The target was a nucleotidyltransferase substrate binding protein like protein.

Target sequence: MLQKIHDKLEKLEKALEKLEFMLSKGIDKDRAYIDSSIQRFEFVFELFWKSLKAFLEYVGKPAIFPRQIFEEAYKGNLIDEEKTWLQMMKDRNQISHSYDESLADDIYNNIKTYLPILKGTFSKLKSLETDLVTNK

Starting nanobody sequence, numbered sequentially: QVQLVESGGGLVQPGGSLRLSCAASGSSLRMNLMGWYRQAPGEQRESVASMLNDRLIVYADSVKGRFTISRDNAKNTVALQMNSLKPEDTAVYYCHAILVVSGRDYEYWGQGTQVTVSS

Folding the sequences together gives this model.
Amino acid sequence: MLQKIHDKLEKLEKALEKLEFMLSKGIDKDRAYIDSSIQRFEFVFELFWKSLKAFLEYVGKPAIFPRQIFEEAYKGNLIDEEKTWLQMMKDRNQISHSYDESLADDIYNNIKTYLPILKGTFSKLKSLETDLVTNK
Amino acid sequence: QVQLVESGGGLVQPGGSLRLSCAASGSSLRMNLMGWYRQAPGEQRESVASMLNDRLIVYADSVKGRFTISRDNAKNTVALQMNSLKPEDTAVYYCHAILVVSGRDYEYWGQGTQVTVSS
Repeated sequence: MLQKIHDKLEKLEKALEKLEFMLSKGIDKDRAYIDSSIQRFEFVFELFWKSLKAFLEYVGKPAIFPRQIFEEAYKGNLIDEEKTWLQMMKDRNQISHSYDESLADDIYNNIKTYLPILKGTFSKLKSLETDLVTNK
Repeated sequence: QVQLVESGGGLVQPGGSLRLSCAASGSSLRMNLMGWYRQAPGEQRESVASMLNDRLIVYADSVKGRFTISRDNAKNTVALQMNSLKPEDTAVYYCHAILVVSGRDYEYWGQGTQVTVSS
């Protein structure tokens, strides 16, 4: 169980770095940076809810579906707000169902506002993992 | 060898209160996770409350707002304050702990203490 959390957080850290790098490049005319940023966000979002799921399982509160996971994570203080994570889920689901440039632009702008929350939440989860292995 | 010893169970009327306590003996190291599970006859054991390093506290939905988990790390103890008790809270309550040493988790269970909520 502890190794599962560690492995997920290592992958999540790398995925966050790649998303942040891509967002820092801004927008290009042939839309490669927007599309790459959206793809990287999808992967980051998946790793986040699976990491939250692993923490919840560790403390005896298993949840299966992302909406449940965000609710329980908020109740347990793993995340500071539930509303933004539910909006992330909505944006991710819209990407999967249909795609047009106006929708992609809206989602890209939302991802920029999510990045500080994603980084802050990652730092919190990493700190909690460190406490698991070093607490006396 | 680590042992978990529960106390504080008993018979109480609906609306009453009980305080469960659990002490971890046989280790000078602080438990990383301490918590409570319960099991009613014919049912599976369920998590009631858990506390990870005083930072993450999780409650079962059925007890939230009525039960409060707390720890005394100096004594390596965990307590469960149970208020507004209902007949459906009747179960054997088990202390649960995880100790993490060198990146490995060691899981421990108490013997259980009976809680009965009845008129």

All structures described here, and all gains, losses and neutral effects, were computational estimates rather than measurements.

## Mutant 1: Ser50

Binder serine 50, in CDR2, was mutated to tyrosine. The serine had packed against target Val59 and hydrogen-bonded to its backbone. Predicted affinity declined from that of the starting design, which remained the template for further mutation. The mutant could not be placed reliably on the target, possibly because a ring did not fit this close approach.

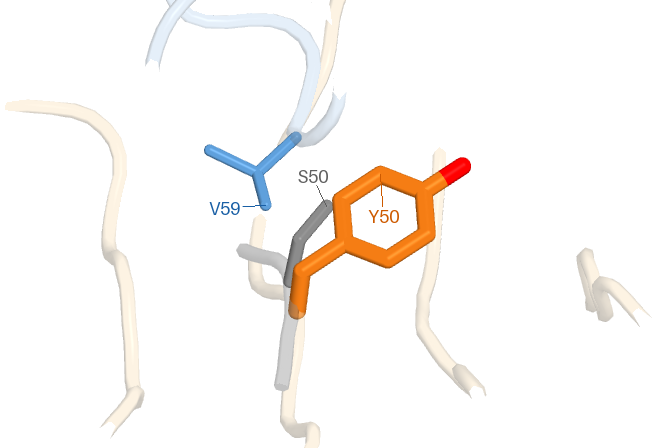
Serine 50 to tyrosine beside target Val59, with the old side chain in gray, the new one in orange and the target in blue. The close-ups each come from a single predicted structure, whose polar contacts are dashed; the text counts only contacts that most of the models share.

## Mutant 2: Asp105

Aspartate 105, a CDR3 residue in marginal contact with target Met1, Leu2 and Tyr58, was changed to leucine. The mutation was predicted to be unfavorable for binding. No dependable complex emerged, and the aspartate's faint contacts did not explain the loss.

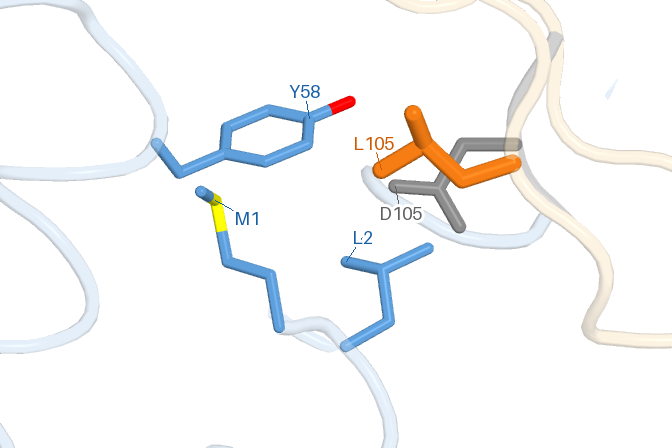
Aspartate 105 to leucine, with target Met1, Leu2 and Tyr58.

## Mutant 3: Leu33 and Asn53

Leucine 33 to lysine in CDR1 was combined with asparagine 53 to proline in CDR2. The leucine had rested on target Val59, and the asparagine had hydrogen-bonded to the backbone of target Asp131. With both mutations, the nanobody was expected to bind worse. Its position was uncertain, and either a charge at a nonpolar contact or a proline constraining the loop could have been responsible.

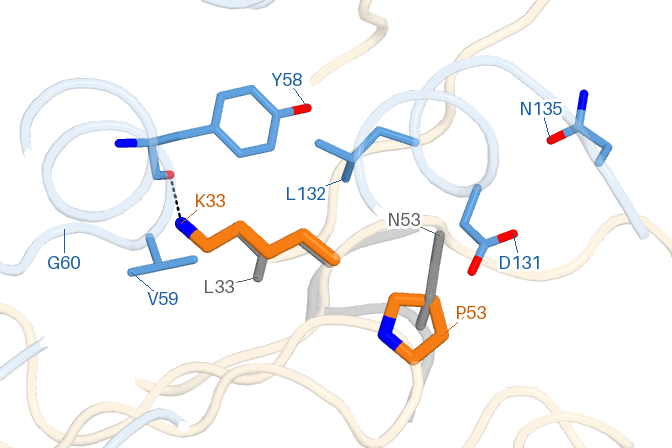
Leucine 33 to lysine and asparagine 53 to proline, with target residues including Val59 and Asp131.

## Mutant 4: Leu33

Binder leucine 33, which lay against target Val59, was next mutated alone to arginine. Computed affinity fell below that of the template. No binding mode was resolved, but the result suggested that the nonpolar valine was a poor partner for a long, charged side chain.

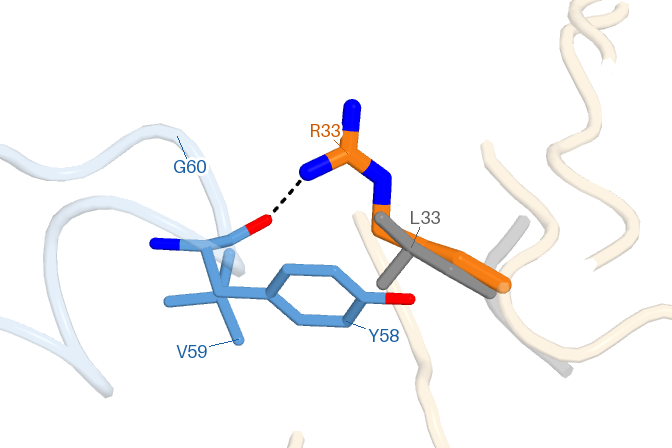
Leucine 33 to arginine, with target Tyr58, Val59 and Gly60.

## Mutant 5: Ile98

Isoleucine 98 in CDR3, which only grazed target Tyr58, was changed to arginine. The mutation was predicted to favor binding, and this mutant became the template. Arg98 packed against the tyrosine, probably because its longer chain and flat guanidinium group could reach an aromatic surface that the short, branched isoleucine could not cover.

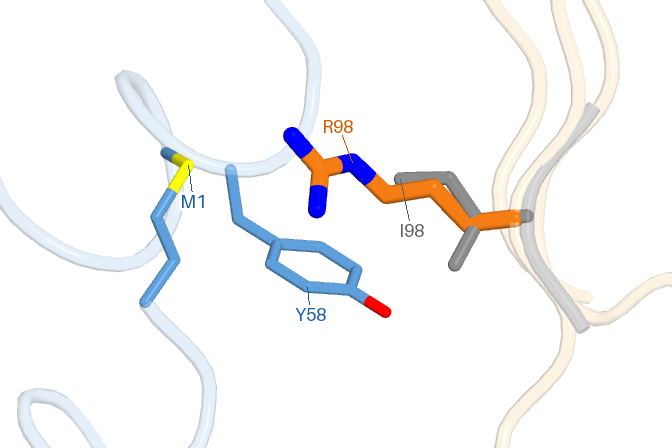
Isoleucine 98 to arginine, with target Met1 and Tyr58.

## Mutant 6: Ser102

Serine 102 to asparagine altered a CDR3 position with no persistent target contact. The resulting nanobody was expected to bind about as well as the template, and the mutation was not kept. The asparagine also found no steady partner, consistent with an exchange of small polar residues outside the interface.

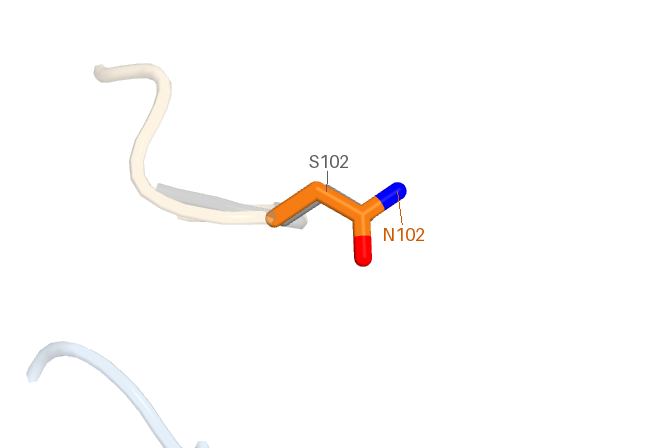
Serine 102 to asparagine, with no target residue near enough to be shown.

## Mutant 7: Leu29 and Gly103

Leucine 29 to tyrosine in CDR1 was paired with glycine 103 to methionine in CDR3. The original residues had lightly touched target Asn135 and Leu2, respectively. Predicted affinity dropped relative to the template. Tyr29 nevertheless packed against target Asn135, and Met103 against target Leu2 and Val133. These added contacts did not explain the decline, although losing glycine's backbone freedom may have carried a cost.

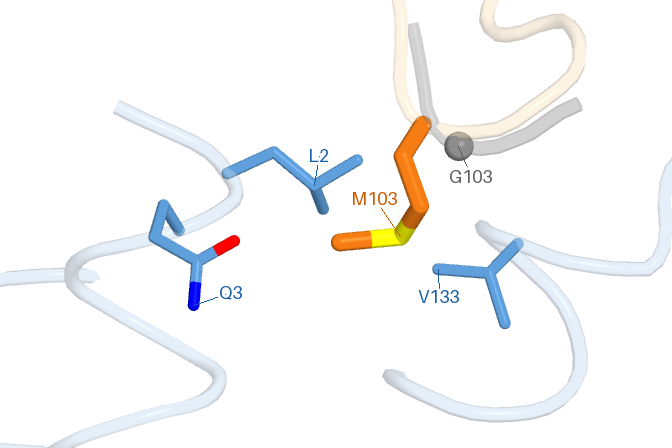
Glycine 103 to methionine, with target Leu2, Gln3 and Val133.

## Mutant 8: Arg30 and Arg98

This mutant carried arginine 30 to glutamate in CDR1 and arginine 98 to tyrosine in CDR3. The Arg30 backbone had hydrogen-bonded to target Asn135, while Arg98 had lain against target Tyr58. The pair was predicted to be strongly unfavorable for binding, and no credible arrangement of the complex was found. Disturbed packing at the target tyrosine or the shift toward negative charge may have contributed, but the mutations were not tested separately.

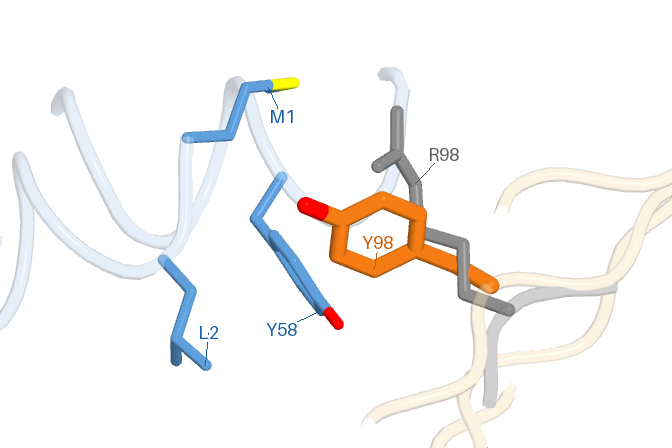
Arginine 98 to tyrosine, overlaid on the template's pose, with target Met1, Leu2 and Tyr58.

## Mutant 9: Leu56

Binder leucine 56 in CDR2, seated against target Val59, Gly76 and Leu78, was mutated to arginine. With this change, the nanobody was expected to bind far worse. Its contacts could not be assigned. The likely difficulty was burying a charge on a nonpolar patch, where little would compensate for its lost hydration.

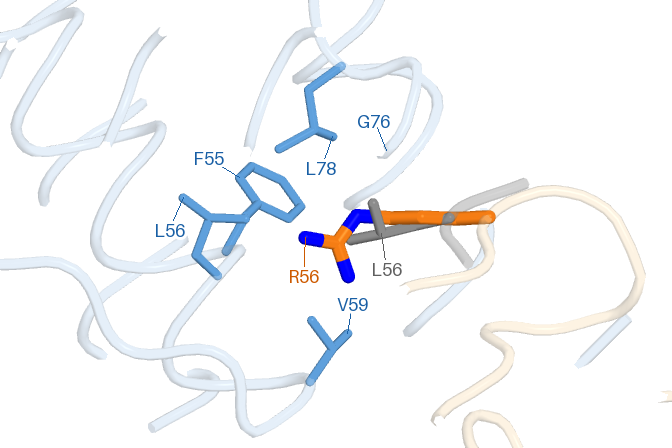
Leucine 56 to arginine, superimposed on the template's pose, with target residues including Val59, Gly76 and Leu78.

## Mutant 10: Asn53 and Arg55

Asparagine 53 to aspartate and arginine 55 to lysine were introduced together in CDR2. The asparagine had bonded to the backbone of target Asp131. The arginine had formed a salt bridge with that residue, a hydrogen bond with target Ser127 and a packing contact with target Leu128. Computed affinity stayed near that of the template, which was retained.

Lys55 kept the salt bridge and packing, but both hydrogen bonds disappeared and Asp53 sat near the like charge of target Asp131. Those bonds may have contributed little, although offsetting effects could not be excluded.

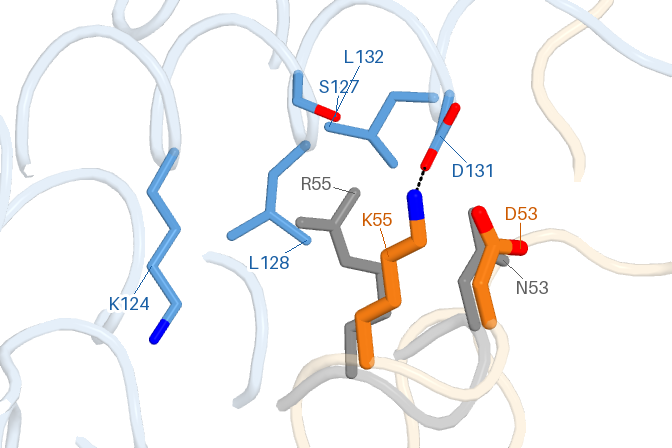
Arginine 55 to lysine and asparagine 53 to aspartate, with target residues including Ser127, Leu128 and Asp131.

## Mutant 11: Arg55

Binder arginine 55, which engaged target Ser127, Leu128 and Asp131, was changed alone to methionine. The mutation was predicted to be neutral for binding and was not carried forward. Met55 preserved only the packing against Leu128, and elsewhere binder Lys64 no longer lay close to the like charge of target Lys75. The salt bridge thus appeared dispensable when a long side chain maintained the packing.

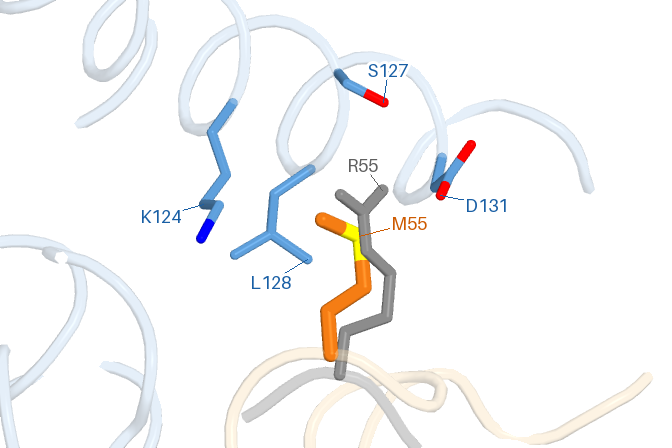
Arginine 55 to methionine, with target Lys124, Ser127, Leu128 and Asp131.

## Mutant 12: Asn32 and Gly103

Asparagine 32 to methionine in CDR1 accompanied glycine 103 to valine in CDR3. The asparagine had packed against target Leu132 and hydrogen-bonded to its backbone, whereas the glycine had only brushed target Leu2. So altered, the nanobody was expected to bind much worse, and its orientation was unresolved. Methionine lacks the hydrogen-bonding amide and valine restricts the backbone, so either could have caused the loss.

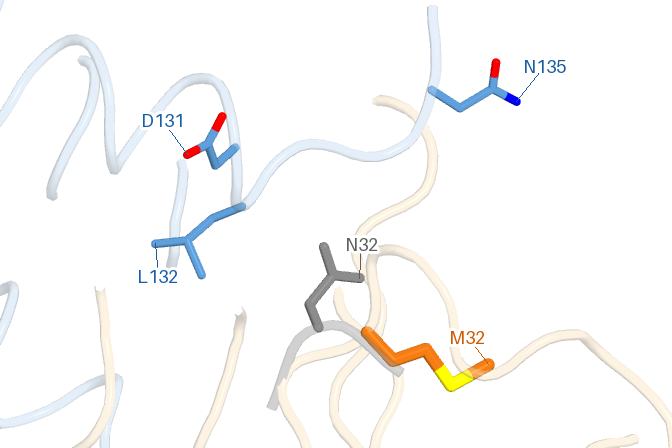
Asparagine 32 to methionine, with target Asp131, Leu132 and Asn135.

## Mutant 13: Ser50 and Arg55

Serine 50 to tryptophan was combined with arginine 55 to tyrosine in CDR2. The serine had bonded to the backbone of target Val59, and the arginine had contacted target Ser127, Leu128 and Asp131. Predicted affinity fell far below the template's, with no trustworthy structure to inspect. Crowding at position 50 would agree with mutant 1, although a contribution from Tyr55 remained possible.

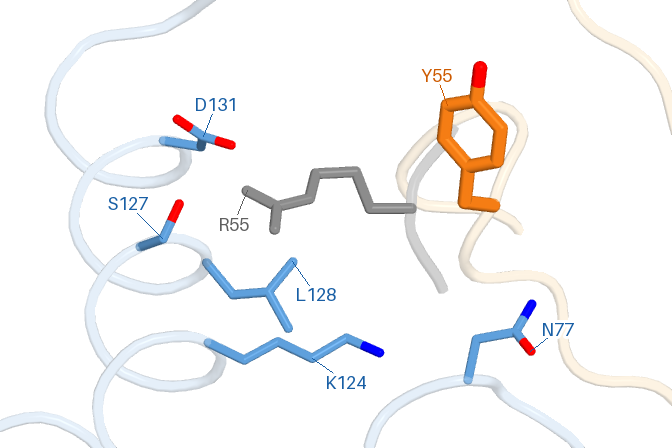
Arginine 55 to tyrosine, laid over the template's pose, with target residues including Ser127, Leu128 and Asp131.

## Mutant 14: Asn32

Binder asparagine 32, a packing and hydrogen-bonding partner of target Leu132, was mutated alone to tyrosine. The change was computed to be highly unfavorable for binding. The complex could not be modelled with confidence, but the result suggested that a bulky ring could not replace a compact amide beside the target backbone.

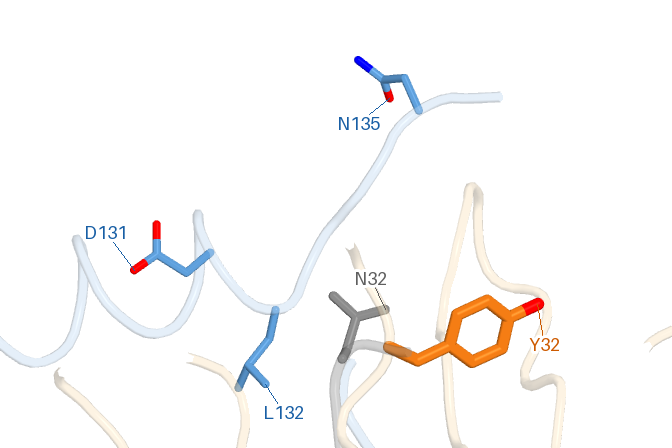
Asparagine 32 to tyrosine, with target Asp131, Leu132 and Asn135.

## Mutant 15: Val58

Binder valine 58 in CDR2, which touched target Val59 and Lys61, was changed to phenylalanine. With this mutation, the nanobody was expected to bind better, and it became the template, with Arg98 retained. Phe58 kept both contacts and extended to target Gly76 and Leu78, so broader nonpolar coverage probably explained the gain.

Other binder residues adjusted. Leu56 exchanged target Val59 and Gly76 for Asn77, and Ser50 lost its packing against Val59. Asn53 now packed against target Asp131 and bonded to the backbone of target Leu128.

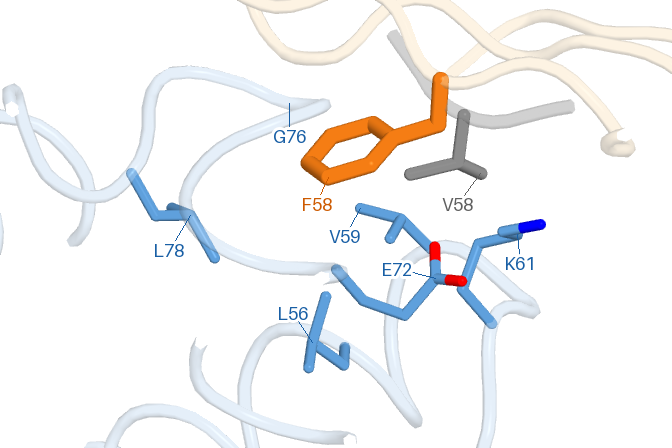
Valine 58 to phenylalanine, with target residues including Val59, Lys61, Gly76 and Leu78.

## Mutant 16: Leu52 and Gly103

Leucine 52 to isoleucine in CDR2 was paired with glycine 103 to leucine in CDR3. Leu52 had packed against target Tyr58, Val59 and Leu132, and Gly103 had skimmed target Leu2. Modelled affinity declined from that of the template. Ile52 lost the tyrosine contact, while Leu103 packed against target Leu2 and Val133. Binder Asn32 lost its packing against Leu132, and binder Asn53 reverted to its earlier backbone bond. Altered branching at position 52 or a stiffer CDR3 could have accounted for the decline.

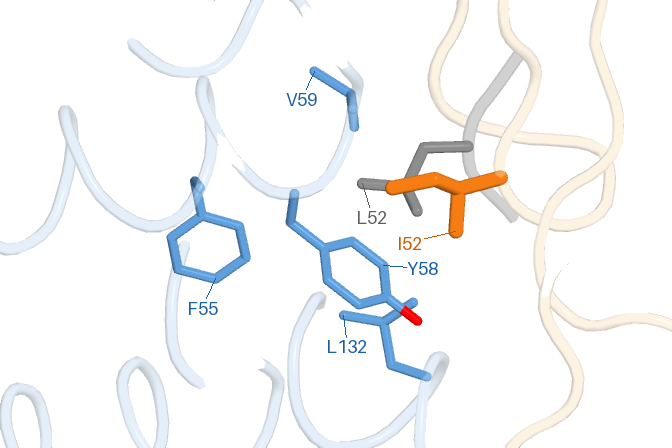
Leucine 52 to isoleucine, with target Phe55, Tyr58, Val59 and Leu132.

## Mutant 17: Leu29 and Asn53

Leucine 29 to glutamine in CDR1 was combined with asparagine 53 to leucine in CDR2. Leu29 had scarcely reached target Asn135 and Lys136, while Asn53 had contacted target Asp131 and bonded to the backbone of target Leu128. The pair was predicted to be strongly favorable for binding, and both mutations were kept.

Leu53 packed against target Asp131 and Leu132, whereas Gln29 remained peripheral. Binder Arg30 gained hydrogen bonds to target Asn135 and the Lys136 backbone, and binder Leu52 reached target Leu128. Binder Asn32 lost its packing against Leu132, and binder Arg55 its contacts with target Ser127 and Leu128. Nonpolar packing on the target helix and the new Arg30 bonds were plausible causes, but neither mutation could be credited alone.

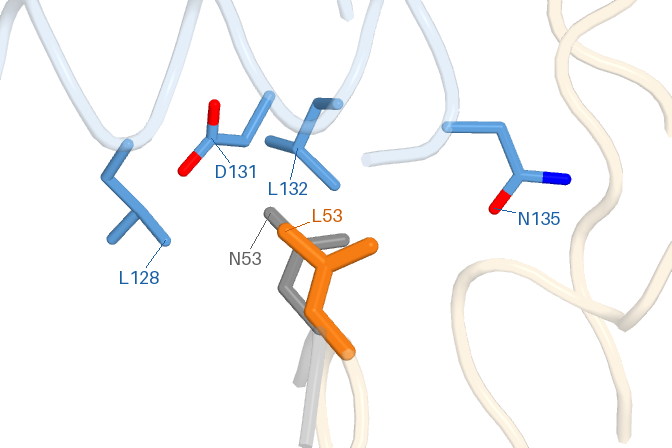
Asparagine 53 to leucine, with target Leu128, Asp131, Leu132 and Asn135.

## Final design

Mutant 17 was the best design overall, with a confidently modelled interface and far better predicted binding than the starting nanobody. It carried leucine 29 to glutamine, asparagine 53 to leucine, valine 58 to phenylalanine and isoleucine 98 to arginine.

Final sequence: QVQLVESGGGLVQPGGSLRLSCAASGSSQRMNLMGWYRQAPGEQRESVASMLLDRLIFYADSVKGRFTISRDNAKNTVALQMNSLKPEDTAVYYCHARLVVSGRDYEYWGQGTQVTVSS

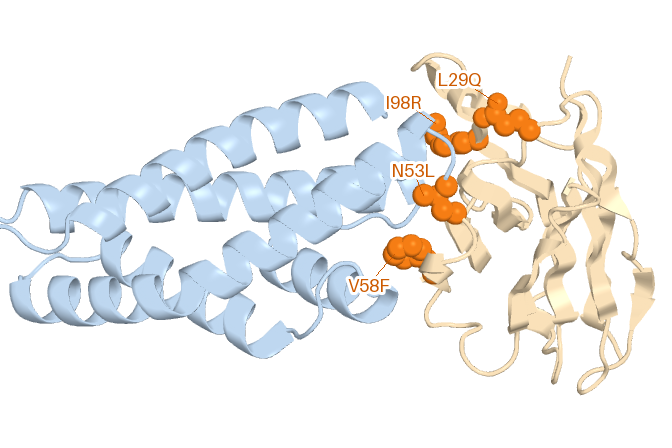
The final complex, with the target in pale blue, the binder in pale orange and the side chains that differ from the start as orange spheres.

## What the predictions favored

The predictions favored a largely nonpolar binder surface. Leu33, Leu52, Leu56 and an aromatic Phe58 covered the patch around target Val59 and Leu78, and Leu53 extended the coverage along the helix bearing target Asp131 and Leu132. A long arginine at binder position 98 suited target Tyr58, to which binder Asp105 also hydrogen-bonded in the final model. Compact polar residues were preferred where the binder met the target backbone, at Asn32 and Ser50.

Binder position 55 accepted methionine, or lysine alongside Asp53, and position 102 accepted asparagine. Binder Arg30 bonded to the end of the target chain but was never mutated alone. Binder Ser47, Tyr59, Asp61 and Val100 also made contacts, though their preferences went untested.

The predictions disfavored positive charge at binder positions 33 and 56, aromatic bulk at 32 and 50, and leucine at 105. Every mutant that replaced binder Gly103 also fared worse, although always with a second mutation. Some of those replacements added packing, so new contacts alone were not a dependable sign of better predicted binding.